Substitutions in a minibinder against a four-helix bundle protein

The target is a four-helix bundle protein from a Myxococcales bacterium.

Target sequence: MTTYELTVDMVRAMRPVLERIARQDPDLARQLRRAAASVPLNVAEGLPSRGRNRGAHLQRALGSARECVACLDVAGALGYASETLVADARARVDRCCAALWCLVHRPRW

Starting binder sequence: SKVKGFEKYLEKPFELMKEKEGKNFDEDAFDQLYSGLQVVGSDVKEELETEEEKKELKKALKDFRKRKKKEVRSQ

The two are predicted to dock like this:
Amino acid sequence: MTTYELTVDMVRAMRPVLERIARQDPDLARQLRRAAASVPLNVAEGLPSRGRNRGAHLQRALGSARECVACLDVAGALGYASETLVADARARVDRCCAALWCLVHRPRW
Amino acid sequence: SKVKGFEKYLEKPFELMKEKEGKNFDEDAFDQLYSGLQVVGSDVKEELETEEEKKELKKALKDFRKRKKKEVRSQ
Repeated sequence: MTTYELTVDMVRAMRPVLERIARQDPDLARQLRRAAASVPLNVAEGLPSRGRNRGAHLQRALGSARECVACLDVAGALGYASETLVADARARVDRCCAALWCLVHRPRW
Repeated sequence: SKVKGFEKYLEKPFELMKEKEGKNFDEDAFDQLYSGLQVVGSDVKEELETEEEKKELKKALKDFRKRKKKEVRSQ
């Protein structure tokens, strides 16, 4: 499995929590959906690139993943979805954040 | 070797998550987080030139996982 595929899997895993958030707060759901989709799109551009363009796309991917965490934290705090549903989605985003952090900060070989 | 310094980039994400989650960072959370770093290992492996370097990377990932899982169990 590639990092790109990992991030697409994260977006797929968002479906249940997005549906629950959208029922109560369509604006937060739109924000989460946009941030989640941005992650694989920037990975697709960044991973095959080199230099500054690669770094810029991977940084945007990481930033968008962190925005997903924030959206999920807000959804949990406001009670839009169950603790279990939020935690499951959050775990999928967290592993993407870890992967992207590593890719952003390591030196290329 | 190119791989020698790599584990510090694996360590930081776990350190950040432990700080954030505290005691809630259990073995299941660790396994989930590690699965993301394992995927990075697969992606960066293609930058290595020799089979010896690729084996070194694989071992570093396995040793890192074993060491960190013990740390999580003992908290």

All structures and effects on binding described here are computed, not measured.

1. Y9H replaces a tyrosine in the binder's first helix that rests against target His105, Arg106 and Pro107. It is predicted to weaken binding greatly. Histidine keeps Arg106 and Pro107 but loses His105, suggesting that the smaller, more polar ring covers this patch poorly.

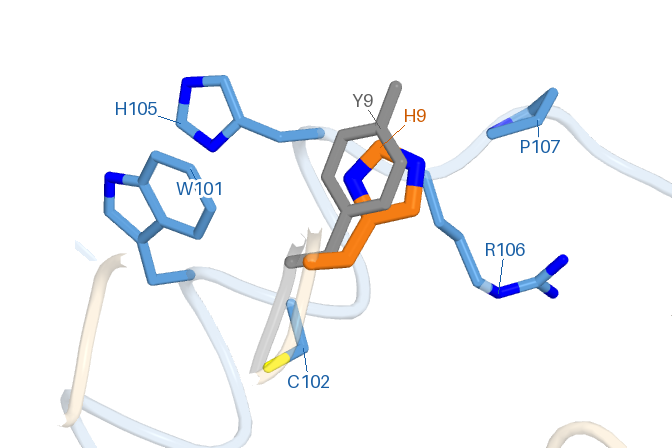
Y9H beside target His105, Arg106 and Pro107, with the old side chain gray, the new one orange and target residues blue. Only one of the repeated predictions is pictured each time, with dashes for its possible hydrogen bonds; some don't hold up in repeat predictions, and the text doesn't count them.

2. E47D shortens a second-helix glutamate that forms salt bridges with target Arg106 and Arg108 and hydrogen-bonds to the Trp109 backbone. The substitution is predicted to be very harmful. Aspartate loses Arg108 and the binder shifts, so reach probably matters as well as charge.

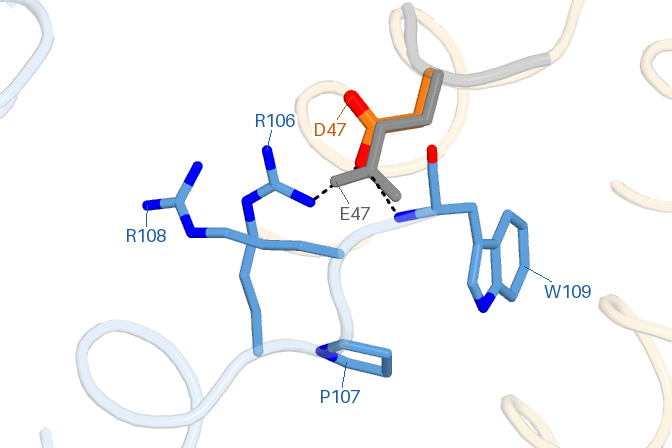
E47D with target Arg106, Arg108 and Trp109, the old binder overlaid on the new pose.

3. S42M enlarges a second-helix serine that only grazes target Met1. Much weaker binding is predicted. Methionine finds no lasting partner, and the binder moves, separating its Tyr9 from target His105. The local contacts do not explain so large an effect.

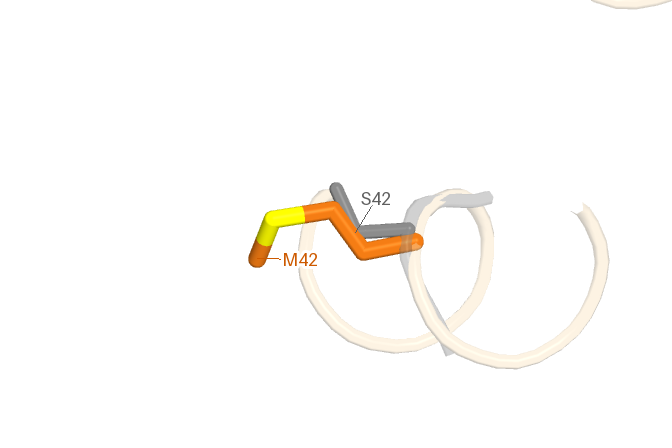
S42M, with the old binder overlaid on the new pose and no target residue near enough to draw.

4. D43R reverses the charge of a second-helix aspartate that lies against target Thr2 and hydrogen-bonds to the backbone and side chain of Thr3. This is predicted to be severely harmful. The candidate cannot be placed reliably on the target; plausibly, arginine cannot accept the hydrogen bonds that anchor the carboxylate.

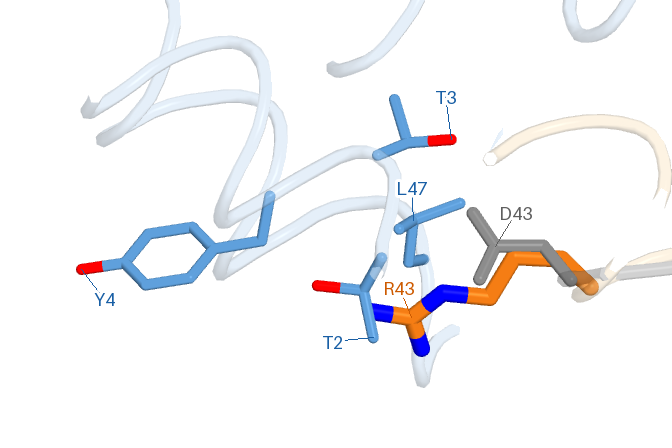
D43R overlaid on the earlier pose, with target Thr2, Thr3, Tyr4 and Leu47.

5. K12R exchanges a first-helix lysine, which leans on target Trp101, for another basic residue. It is predicted to weaken binding sharply. Arginine still meets Trp101, while the salt bridge from binder Glu21 to target Arg90 disappears and one from binder Glu47 to target Arg54 forms. These distant changes offer no clear cause.

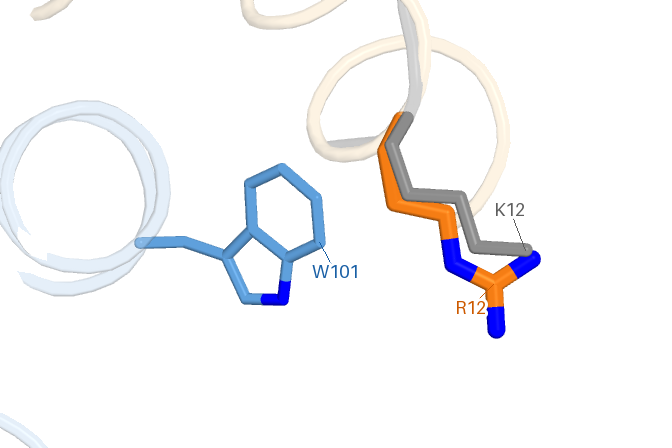
K12R beside target Trp101.

6. Y9F removes the hydroxyl from the binder ring that contacts target His105, Arg106 and Pro107. The predicted effect is very harmful, and the starting design remains the incumbent. Phenylalanine keeps these partners and adds Trp101, but binder Phe6 leaves target Cys102 and binder Gln32 leaves target Ala91. The cost may lie away from the ring itself.

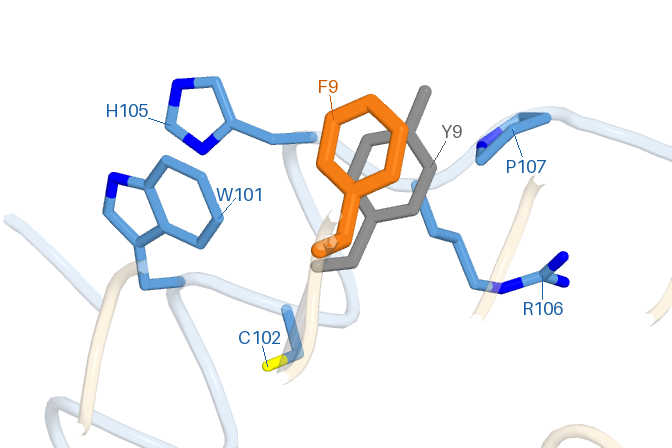
Y9F with target Trp101, Cys102, His105, Arg106 and Pro107.

7. G36A adds a methyl group in the second helix, where glycine scarcely reaches target Leu6, Arg95 and Ala99. The substitution is predicted to strengthen binding, and this candidate becomes the incumbent. Alanine settles against Arg95, which gains a hydrogen bond from binder Gln32, and binder Lys20 pairs with target Asp94. The methyl probably fills a small gap and may steady the helix.

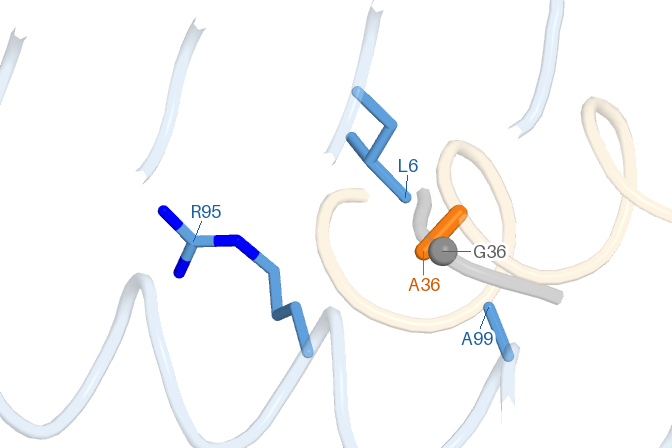
G36A among target Leu6, Arg95 and Ala99.

8. Q32H+L33M+E47K alters the second helix. Binder Gln32 hydrogen-bonds to target Arg95, Leu33 brushes target Arg95 and Ala98, and Glu47 pairs with target Arg54, Arg106 and Arg108. Together the substitutions are predicted to weaken binding greatly. In the shifted complex, neither His32 nor Met33 holds a contact, and Lys47 sits near Arg54 and Arg106. Repulsion is a likely contributor, though its share is not isolated.

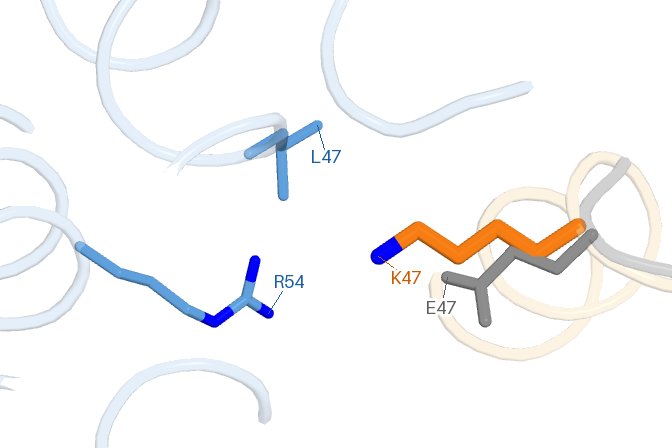
E47K with target Leu47 and Arg54, the old binder overlaid on the new pose.

9. G5E gives a side chain to a first-helix position with no persistent target contact. It is predicted to be harmless, leaving binding about the same, and is not kept. Glutamate touches target Pro107 and hydrogen-bonds to Trp109, while binder Lys2 loses its backbone hydrogen bond to that tryptophan. Gains and losses may cancel.

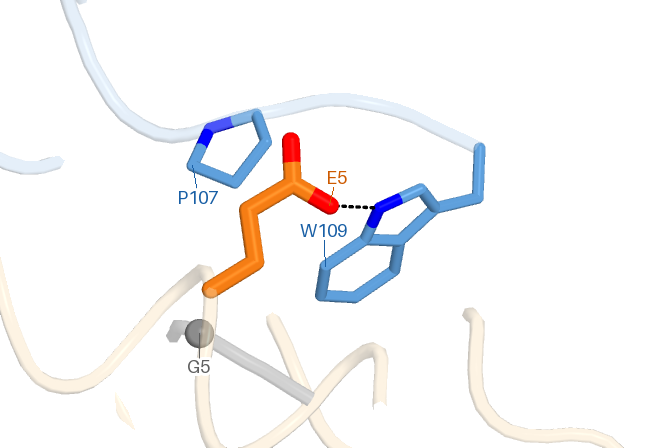
G5E beside target Pro107 and Trp109.

10. Q32Y+A36S+S42K changes binder Gln32 and Ala36, both in contact with target Arg95, and Ser42, at the fringe of target Met1. The combination is predicted to be very harmful. Tyr32 lies against target Ala91 and Arg95 without glutamine's hydrogen bond, Ser36 still meets Arg95, and Lys42 hardly engages Met1. The lost bond may matter, but no single substitution can be blamed.

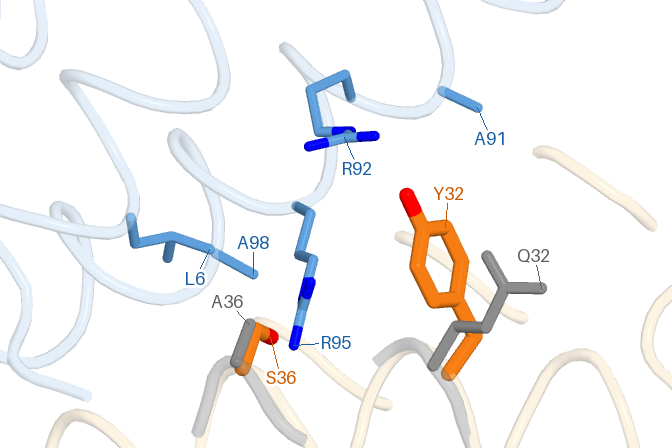
A36S and Q32Y with target Leu6, Ala91, Arg95 and Ala98.

11. A36L enlarges the binder alanine next to target Arg95. It is predicted to weaken binding. Leucine reaches target Thr3, Leu6, Arg95, Cys96 and Ala99, but the binder shifts and its Lys2 and Val3 lose interactions with target Trp109. The side chain seems too bulky to fit without disturbing the rest of the interface.

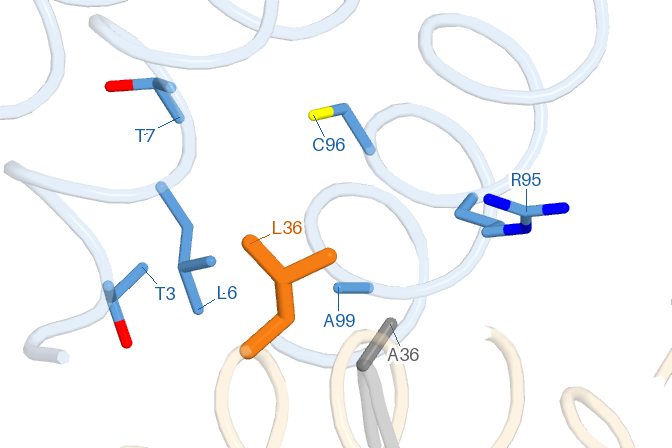
A36L among target Thr3, Leu6, Arg95, Cys96 and Ala99.

12. V44L lengthens a second-helix valine nestled against target Arg106 and Trp109. A large loss of binding is predicted. Leucine retains only Arg106, and binder Ala36 parts from target Arg95, suggesting that the site prefers valine's compact shape.

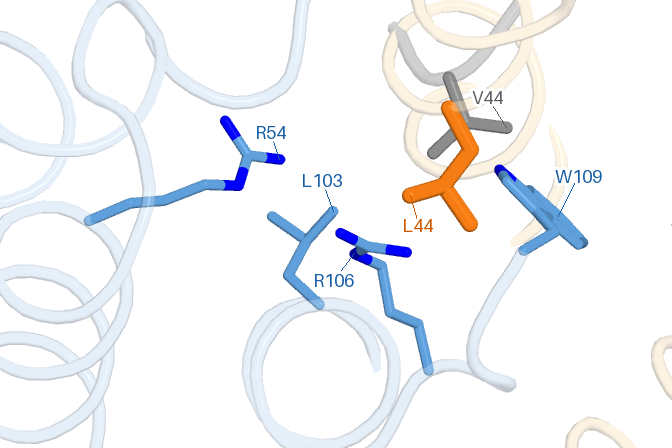
V44L with target Arg54, Leu103, Arg106 and Trp109.

13. M17N+A36G+D43L spans both binder helices: Met17 touches target Asp94, Ala36 touches target Arg95, and Asp43 hydrogen-bonds to target Thr3. The set is predicted to be severely harmful. No dependable arrangement of the complex emerges. Loss of the Asp43 carboxylate is a plausible cause, as with D43R, although the other substitutions may contribute.

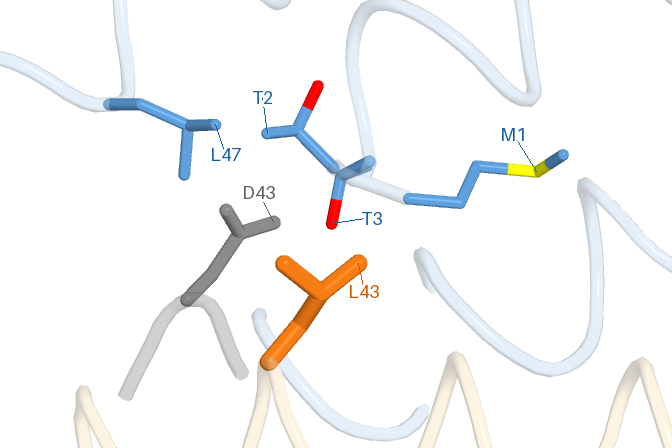
D43L with target Met1, Thr2, Thr3 and Leu47.

14. Y9F returns, now in the binder carrying Ala36, where the tyrosine still contacts target His105, Arg106 and Pro107. It is predicted to strengthen binding and joins the incumbent. Phenylalanine adds both Trp101 and Cys102, while binder Pro13 reaches Cys102 and binder Ala36 reaches target Leu6. Only Ala36 distinguishes this from candidate 6, so it may seat the binder in a way that lets the nonpolar ring fit more closely.

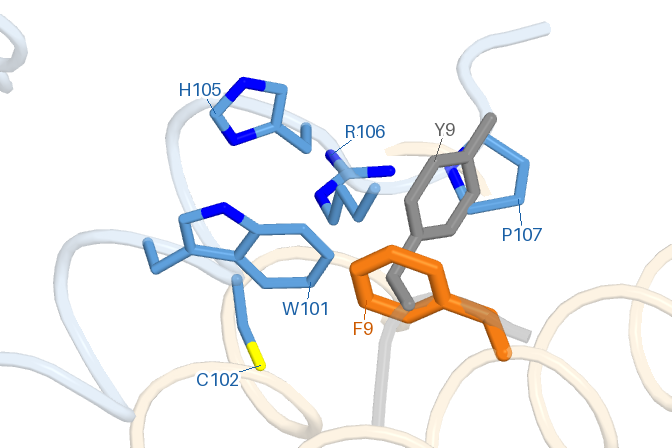
Y9F among target Trp101, Cys102, His105, Arg106 and Pro107.

15. A36S adds a hydroxyl to the binder alanine, which now touches target Leu6 and Arg95. Binding is predicted to weaken greatly. Serine keeps only Arg95, and binder Leu37 loses target Ala98 and Ala99. In this arrangement, the hydroxyl probably gives up water without gaining a hydrogen bond to the target.

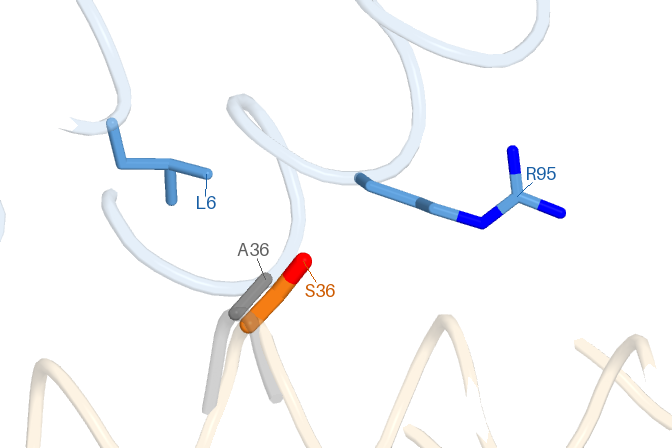
A36S beside target Leu6 and Arg95.

16. F9G+E47R+L48M replaces the binder ring that spans target Trp101 to Pro107, the glutamate paired with target Arg106, and a loop leucine resting on target Trp109. This candidate is predicted to be very harmful to binding. The binder repositions, with Gly9 making only glancing contact, Arg47 close to target Arg108, and Met48 disengaged. Lost nonpolar contact and charge repulsion may both contribute.

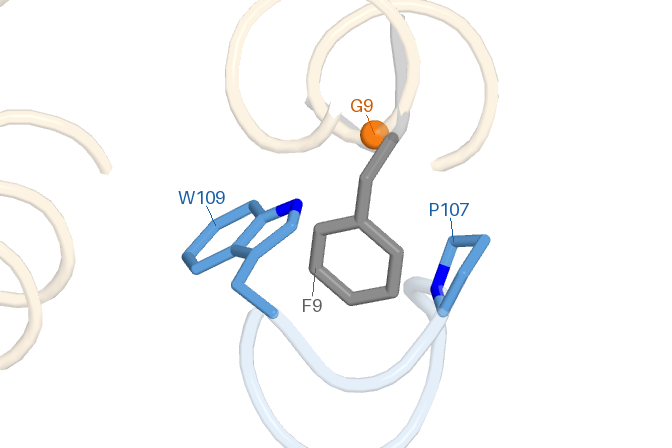
F9G with target Pro107 and Trp109, the old binder overlaid on the new pose.

17. G5E+Q32R+A36S changes binder Gly5, which skims target Pro107, Gln32, now only marginally touching target Arg95, and Ala36, set against target Leu6 and Arg95. The combination is predicted to be helpful and is carried forward. In a shifted complex, Glu5 touches Pro107 and hydrogen-bonds to target Trp109, while Arg32 has no stable partner. Ser36 hydrogen-bonds to the Arg95 backbone and meets target Ala98 and Ala99. That bond, absent in candidates 10 and 15, may explain why serine is accommodated here, but the gain belongs to the set as a whole.

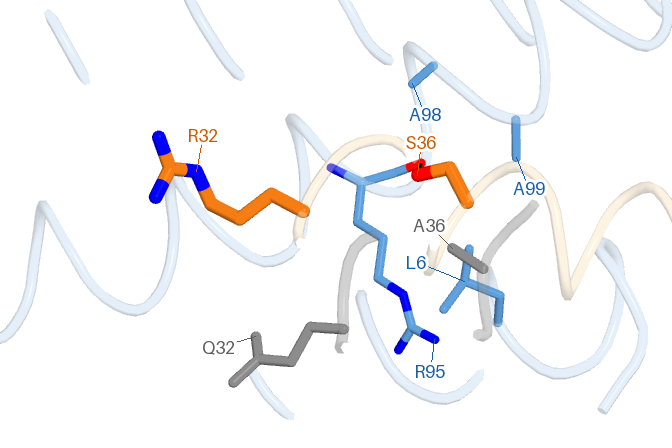
A36S and Q32R with target Leu6, Arg95, Ala98 and Ala99.

The best design is candidate 17, which carries G5E+Y9F+Q32R+G36S relative to the start and is predicted to bind far more strongly, through a confidently modelled interface.

Final binder sequence: SKVKEFEKFLEKPFELMKEKEGKNFDEDAFDRLYSSLQVVGSDVKEELETEEEKKELKKALKDFRKRKKKEVRSQ

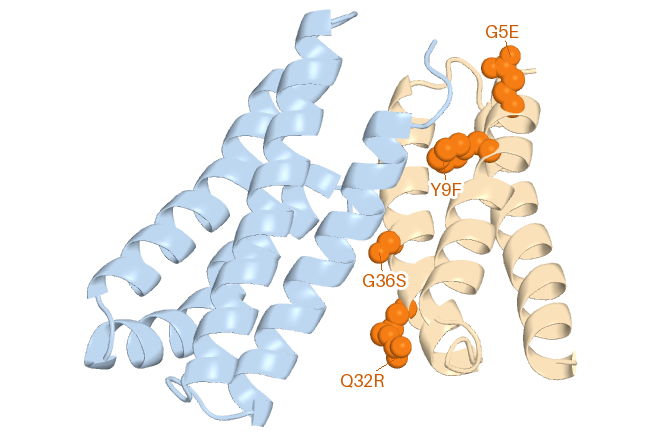
The final complex, with the target pale blue, the binder pale orange and side chains that differ from the start as orange spheres.

The predictions favor a binder that holds both ends of the target chain. At the N-terminal end, binder Asp43 supplies hydrogen bonds to target Thr3, with binder Val39 adding nonpolar contact. At the C-terminal end, they favor a six-membered aromatic ring at binder position 9, against target Trp101, Cys102 and His105 to Pro107. They also favor a compact valine at 44 and a glutamate at 47, long enough to reach the target's arginines. Binder Phe6 and Leu48 help cover target Trp109, though neither is tested alone.

Binder position 36 is best kept small: alanine, or serine where its hydroxyl finds a partner. The predictions disfavor bulk at 36 or 44, positive charge at 43 and probably 47, and even the mild-looking E47D, K12R and S42M. Preferences at 9 and 36 depend on the rest of the binder, so a substitution there is best judged in the sequence that will carry it.